The target was a pyruvate/ketoisovalerate oxidoreductase catalytic domain-containing protein from Planctomycetota: MDERMIFSGFGGQGLMTLGKFTAELLMHDHEVTYFPSYGTEVRGGTAYCHVCVSDRPIASPVVEEATTLVVMNQMSYERFAPVVAADGLVLSNAGMVEPTGAHGTARLLEIDASGLANGLGDVRVANMIMLGALARLKGLAAEKDLILLIEKKLGTDPGKREILDLNRQALKVGAAEADRVAPDGA

The starting design was a 90-residue minibinder: NLRDYPGRIYRLDLTLEAESGDDKDNELVTVVVKNLREAIAVLRSFPASQKIRAEVTMYEKGRPPKMAIFRAKDVASAILETREIMALMQ

The predicted pose of the binder on its target:
């Protein structure tokens, strides 16, 4: 496995969490780095992070050419689409991103993560919808491993049951949506 | 007292992966270092084949902490990642 991923969106859309969970999911079998943007690099409330995964030592945690780009808003798309590889993947939050071709020949898949999260009752799980979709599209992990990660990170206390169930459902909705938008590329 | 240190310091939260592959057998090590040389000395204290997960946090007075994470298959790779991360944080 050799991935150089960029995750970007508005501050508060959980992209740092999405990138961190992706990195932690892959640490079982791979060399991994997680390198988030720091406060001085954030403009207009945009946050981003880099995740590198390799079966060889990673020379730099900074992504210069992305194999995968996940963007939750238009500003993130405009900023990072030009650095996606020609054979890369762009996963965008449909309706919040108007594609302009800046991603070149990279594959563009559009998922209405915010709309689907609202349908589940909480827009804040849009990041987990994207995690479920990404994991399905790239074959990063089985659904059970995603659920175990969420349980580890959120806890299983009785008072957290509803939030945990919502995040589990978001992961499943994301995977199903990935199958819908990419039926041959799973 | 590390809270009163006027310069830049780094906290290394290390998970030393057990050969068993069982997370309950992992060893947790937390150290505070002032620079890369001290960080390398800590990493070299482990067996060369030690698989290491790390959270590296930089503290400077008057600034929010900066953090990054890696998993390395051996000490040589952990040193490489620590060097790159610490340089980028500055």
């Amino acid at each position: 496995m050799d991935e150089r991923m960029i995750f970007s969106g508005f501050g508060g859309q959980g992209l740092m969490t999405l990138g961190k969970f992706t990195a932690e999911l892959l640490m079982h079998d791979h060399e991994v780095t997680y390198f988030p943007s720091y406060g001085t690099e954030v403009r207009g409330g945009t946050a981003y992070c880099h995740v590198c995964v390799s079966d060889r030592p990673i020379a730099s945690p900074v992504v210069e050419e992305a194999t995968t780009l996940v963007v939750m808003n238009q500003m993130s798309y405009e900023r990072f689409a030009p650095v996606v590889a020609a054979d890369g993947l762009v996963l965008s939050n449909a309706g919040m991103v108007e594609p302009t071709g800046a991603h070149g020949t990279a594959r563009l898949l559009e998922i209405d993560a915010s709309g689907l999260a609202n349908g589940l009752g909480d827009v804040r799980v849009a990041n987990m919808i994207m995690l479920g979709a990404l994991a399905r599209l790239k074959g990063l992990a089985a659904e059970k491993d995603l659920i175990l990660l969420i349980e580890k990170k959120l806890g299983t206390d009785p008072g957290k049951r509803e939030i945990l169930d919502l995040n589990r459902q978001a992961l499943k909705v994301g995977a199903a949506e990935a199958d819908r938008v990419a039926p041959d590329g799973a | 007292n590390l809270r009163d240190y006027p310069g830049r310091i780094y906290r290394l939260d290390l998970t030393l992966e057990a050969e068993s592959g069982d997370d309950k057998d992992n060893e947790l090590v937390t150290v505070v270092v002032k620079n890369l040389r001290e960080a390398i000395a800590v990493l070299r204290s482990f067996p060369a084949s030690q698989k290491i997960r790390a959270e590296v946090t930089m503290y400077e007075k008057g600034r929010p902490p900066k953090m990054a994470i890696f998993r390395a298959k051996d000490v040589a790779s952990a040193i490489l990642e620590t060097r790159e991360i610490m340089a980028l944080m500055q």

The binder's fourth strand paired with a target strand through backbone hydrogen bonds to Val32 and Tyr34, while its second helix lay against target Phe35, Ile58, Pro61 and Val62. All structures and binding outcomes here were computed, not measured. Each candidate was built on the best design so far, the template.

## Candidate 1: p.Ala72Leu

Binder Ala72, at the end of the fourth strand, only grazed target Glu31. With leucine there, predicted binding was much weaker, and the binder could not be placed reliably. The position probably had little room for a larger side chain.

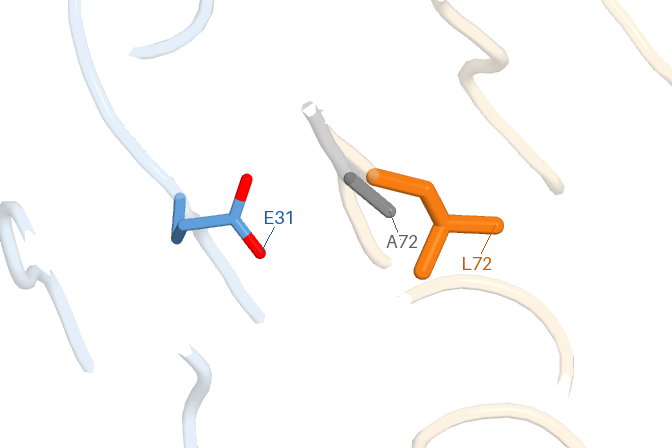
The p.Ala72Leu variant overlaid on the template's pose, with the old side chain gray, the new one orange and target Glu31 blue. In every panel, a dashed line is a polar contact in that particular model; the description keeps to bonds found in a majority of the models.

## Candidate 2: p.Leu88Trp

Leu88, on the binder's second helix, nestled against target Phe35, Pro61 and Val62. Tryptophan made predicted affinity fall sharply. No dependable binding geometry emerged, suggesting that the indole was too large for this hydrophobic patch.

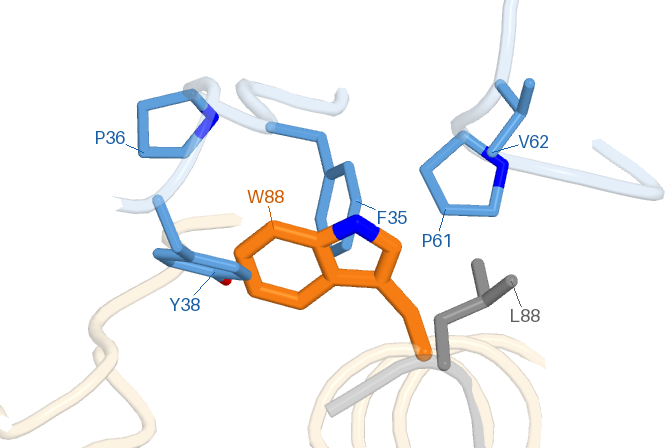
The p.Leu88Trp variant overlaid on the template's pose, with target Phe35, Pro61 and Val62.

## Candidate 3: p.Ile69Leu and p.Phe70Tyr

In the binder's pairing strand, Ile69 touched target Lys20, Met27 and Tyr34, and Phe70 rested on target Thr33. With both substitutions the modelled interface improved, and this became the template. Leucine and tyrosine kept the same partners, including the backbone pairing with Tyr34, so the contacts did not explain the gain or show which substitution mattered.

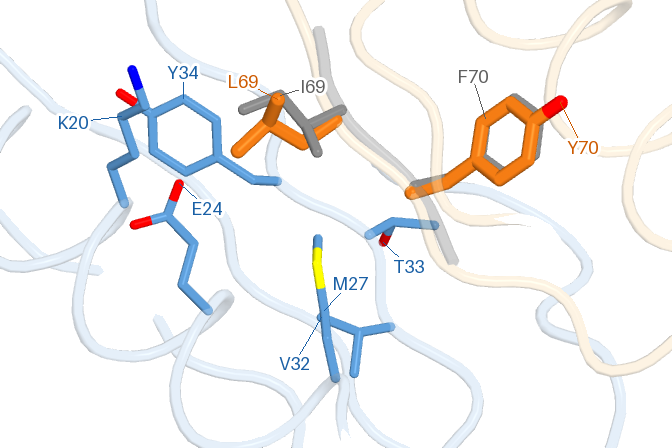
The p.Ile69Leu and p.Phe70Tyr substitutions beside target Lys20, Met27, Thr33 and Tyr34.

## Candidate 4: p.Lys66Ile

Lys66, earlier in the same strand, lay against target Tyr38. Isoleucine was predicted to destabilize the complex severely. It still touched Tyr38, but binder Met67 lost its backbone hydrogen bond to that residue and traded target Tyr34 for Lys20. Binder Ile85 and Met89 picked up target Phe35. The β-branched side chain may have shifted how the strand sat.

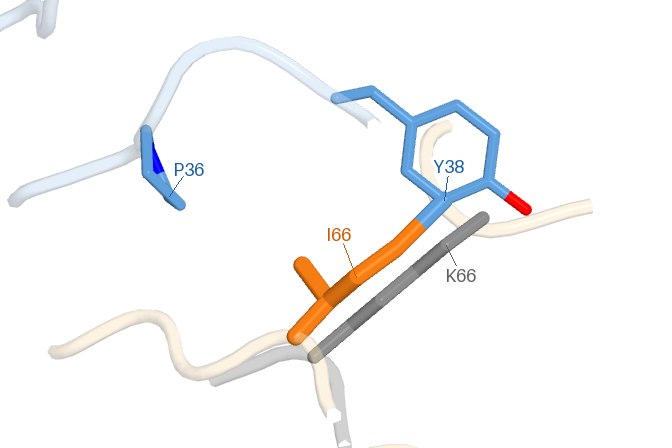
The p.Lys66Ile substitution beside target Pro36 and Tyr38.

## Candidate 5: p.Arg71Asn

Binder Arg71 hydrogen-bonded to the backbone of target Met27 and His30, leaned on Met27, and paired its own backbone with Val32. The asparagine variant was a far poorer predicted binder, with no trustworthy placement on the target. Asparagine was presumably too short to reproduce arginine's hydrogen bonds and packing.

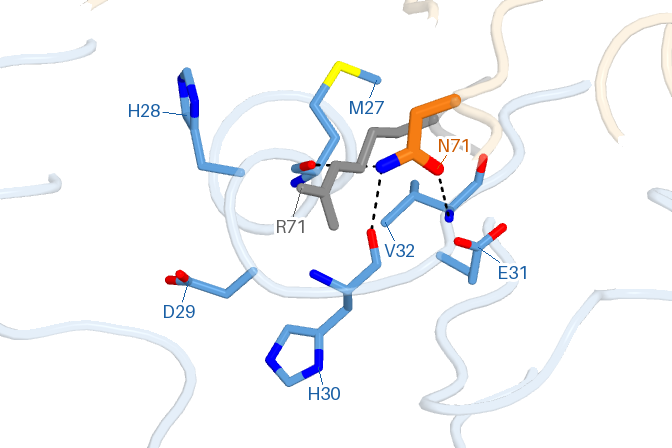
The p.Arg71Asn substitution with target Met27, His30 and Val32.

## Candidate 6: p.Lys66Val

Valine replaced the binder lysine that lay against target Tyr38. Predicted affinity fell, though less than with isoleucine. Valine kept the Tyr38 contact, but binder Met67 again lost its hydrogen bond to Tyr38 and its packing on target Tyr34. A new backbone hydrogen bond from binder Leu88 to Tyr38 did not compensate. The repeated pattern suggested that β-branching suited this position poorly.

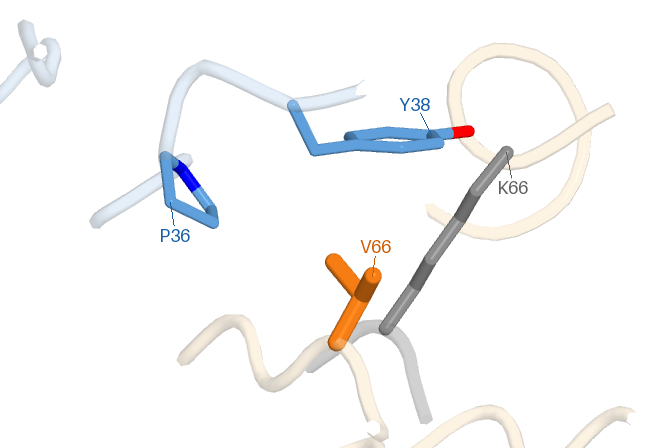
The p.Lys66Val substitution beside target Pro36 and Tyr38.

## Candidate 7: p.Ala72Arg

This substitution put a long, positive side chain where binder Ala72 brushed target Glu31. The modelled interface deteriorated badly, leaving the binder's position uncertain. Although arginine can pair with glutamate, it fared like leucine, pointing to size as the likely problem.

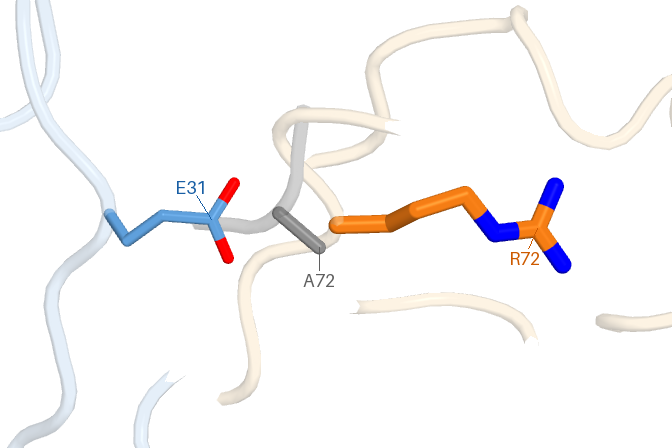
The p.Ala72Arg variant overlaid on the template's pose, near target Glu31.

## Candidate 8: p.Leu69Phe

Binder Leu69 sat between Lys20 and Met27 of a target helix and Tyr34 of the target strand. Predicted binding was weaker with phenylalanine. The ring kept those contacts and the backbone pairing, and also reached target Ala23. The extra contact brought no net benefit, perhaps because a rigid ring fitted less comfortably than an aliphatic chain.

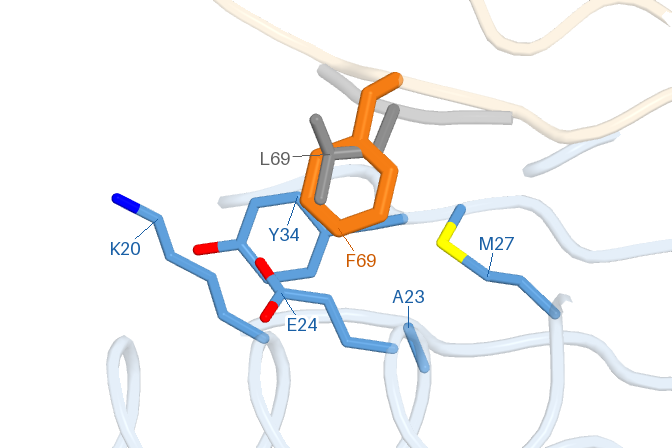
The p.Leu69Phe substitution among target Lys20, Ala23, Met27 and Tyr34.

## Candidate 9: p.Arg71Tyr

Tyrosine took the place of the binder arginine that reached the backbone of target Met27 and His30. Predicted affinity dropped steeply, and no convincing complex was obtained. Bulk alone apparently could not stand in for a flexible chain tipped with hydrogen-bond donors.

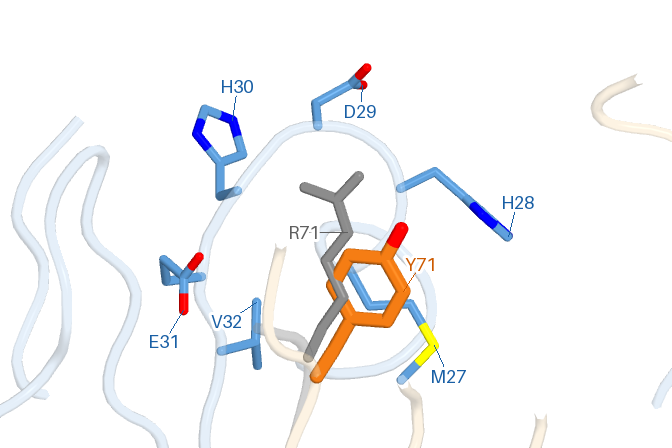
The p.Arg71Tyr substitution with target Met27, His30 and Val32.

## Candidate 10: p.Glu81Tyr

In the template, Glu81 of the binder's second helix touched target Thr33 and Ile58. Tyrosine made predicted binding much stronger and was carried forward. It retained both contacts, packed against target Glu31, and hydrogen-bonded to Glu31 and the Ile58 backbone. Binder Glu84 also settled against target Pro61. The ring probably filled the surface better while its hydroxyl found polar partners, and removing a negative charge near Glu31 may have helped.

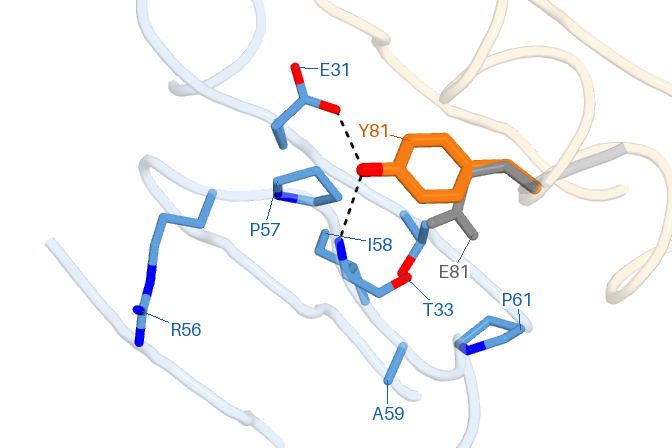
The p.Glu81Tyr substitution with target Glu31, Thr33, Ile58 and Pro61.

## Candidate 11: p.Arg71Glu

This substitution reversed the charge of binder Arg71, still bonded to the backbone of target Met27 and His30. The result was a poorer predicted binder. Glutamate packed against Met27 and Val32 and preserved the strand pairing, but lost arginine's side-chain hydrogen bonds, the likely cost. Binder Lys51 gained a bond to the target His28 backbone, while binder Arg53 came near the like-charged target Lys152. The drop was milder than with asparagine or tyrosine, though the template had changed since then.

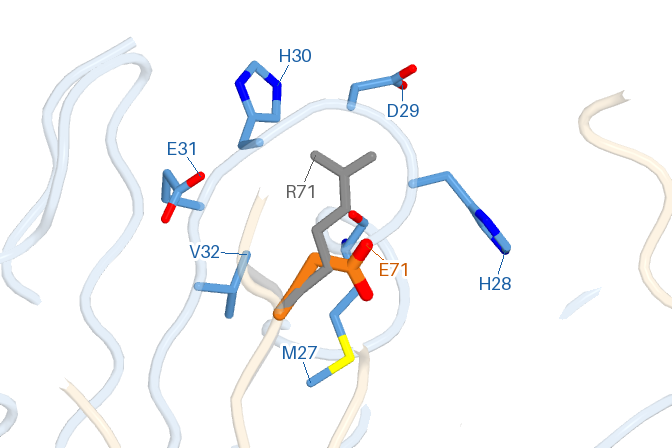
The p.Arg71Glu substitution with target Met27, His28, His30 and Val32.

## Candidate 12: p.Asp74Ser

Asp74, in the binder loop after the pairing strand, had no persistent contact with the target. Serine was predicted to stabilize the complex and joined the template. It only skimmed target Glu31, but neighbouring binder Lys73 gained a hydrogen bond to the backbone of target Asp29. Shedding a negative charge may have let the loop settle against this acidic stretch.

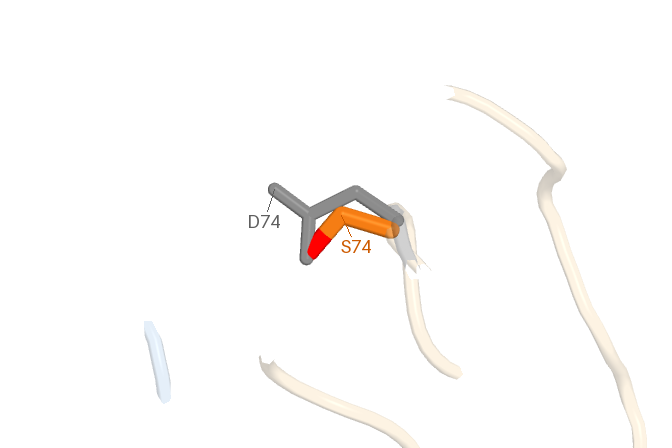
The p.Asp74Ser substitution, with no target residue near enough to be drawn.

## Candidate 13: p.Asp23Phe and p.Lys66Glu

Binder Asp23 lay in a loop with no lasting target contact, while Lys66 rested on target Tyr38. Together the substitutions greatly weakened predicted binding, and the binder had no reliable placement. Earlier results made position 66 the likelier cause, but neither substitution was tested alone.

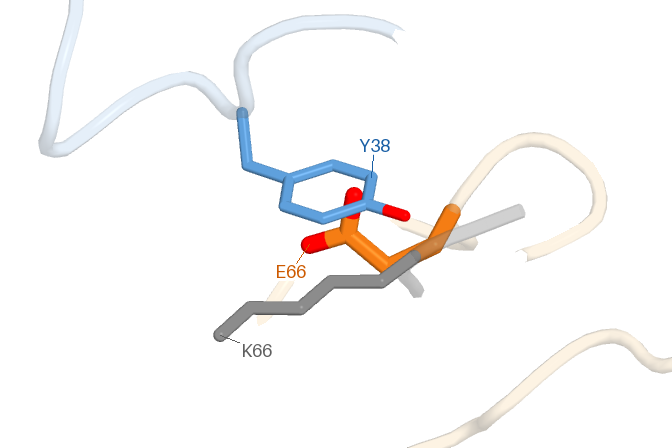
The p.Lys66Glu substitution overlaid on the template's pose, beside target Tyr38.

## Candidate 14: p.Asp23Tyr and p.Ala68Phe

The same binder loop position changed along with Ala68, a strand residue facing target Phe35. The modelled interface deteriorated markedly. Tyr23 found no steady partner, while Phe68 spread across target Phe35, Pro36 and Tyr38. Binder Met89 lost its contact with Tyr38, and Met67 gained one with target Lys20. The new ring at 68 may have crowded the interface, although a contribution from Tyr23 could not be excluded.

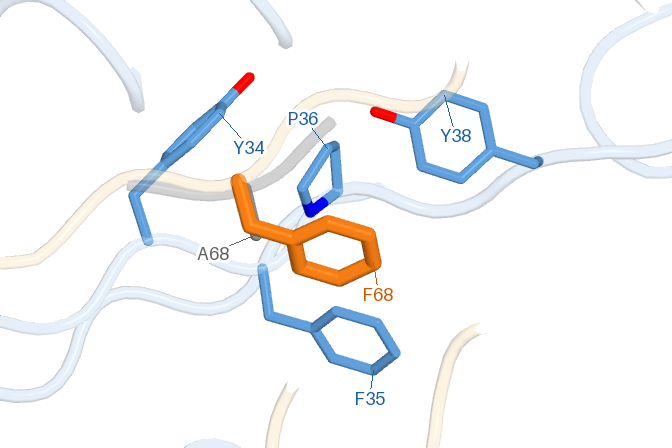
The p.Ala68Phe substitution with target Tyr34, Phe35, Pro36 and Tyr38.

## Candidate 15: p.Ser77Phe and p.Leu88Asp

On the binder's second helix, Ser77 hydrogen-bonded to target Glu31, and Leu88 covered target Phe35, Pro61 and Val62. Predicted affinity fell far below the template's. Phe77 gave up the hydrogen bond and touched target Pro57, while Asp88 kept only Phe35. Both the lost bond and a charge on a hydrophobic patch were plausible costs, and their shares could not be separated.

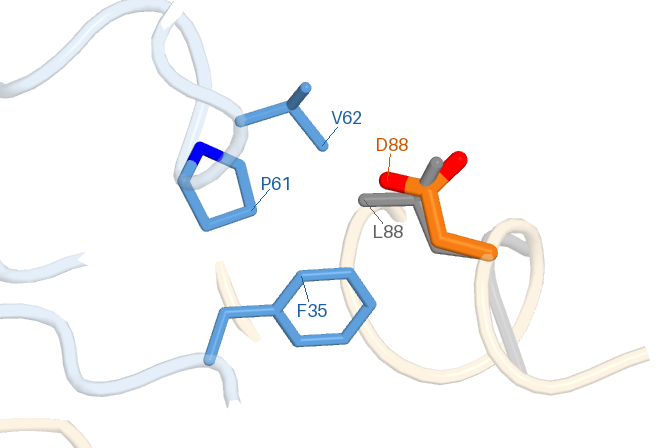
The p.Leu88Asp substitution with target Phe35, Pro61 and Val62.

## The final design and the target's preferences

Candidate 12 was the best overall, a far better predicted binder than the start, carrying p.Ile69Leu, p.Phe70Tyr, p.Asp74Ser and p.Glu81Tyr: NLRDYPGRIYRLDLTLEAESGDDKDNELVTVVVKNLREAIAVLRSFPASQKIRAEVTMYEKGRPPKMALYRAKSVASAILYTREIMALMQ

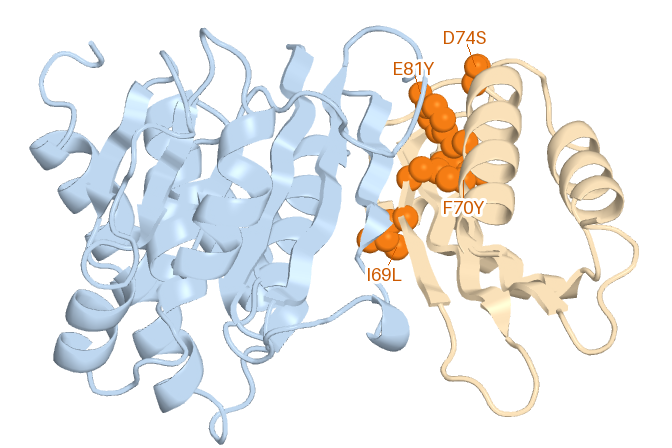
The final complex, with the target pale blue, the binder pale orange and the side chains that differ from the start as orange spheres.

The predictions favored a binder strand paired with target Val32 and Tyr34, with lysine at 66 against target Tyr38, an aliphatic residue at 69 against the target helix, and arginine at 71 donating hydrogen bonds to the target backbone. Leu69 and Tyr70 were favored as a pair. Alanine suited position 72, and probably 68.

In the binder's loop and helix, they favored neutral serine at 74, tyrosine at 81 bridging target Glu31 and Ile58, and leucine at 88 on the hydrophobic patch, possibly helped by the hydrogen bond from Ser77. They argued against β-branching at 66, replacing Arg71, and extra bulk at 69, 72 or 88. More tentatively, since these came only in double substitutions, they disfavored a ring at 68 or 77 and an acid at 66 or 88.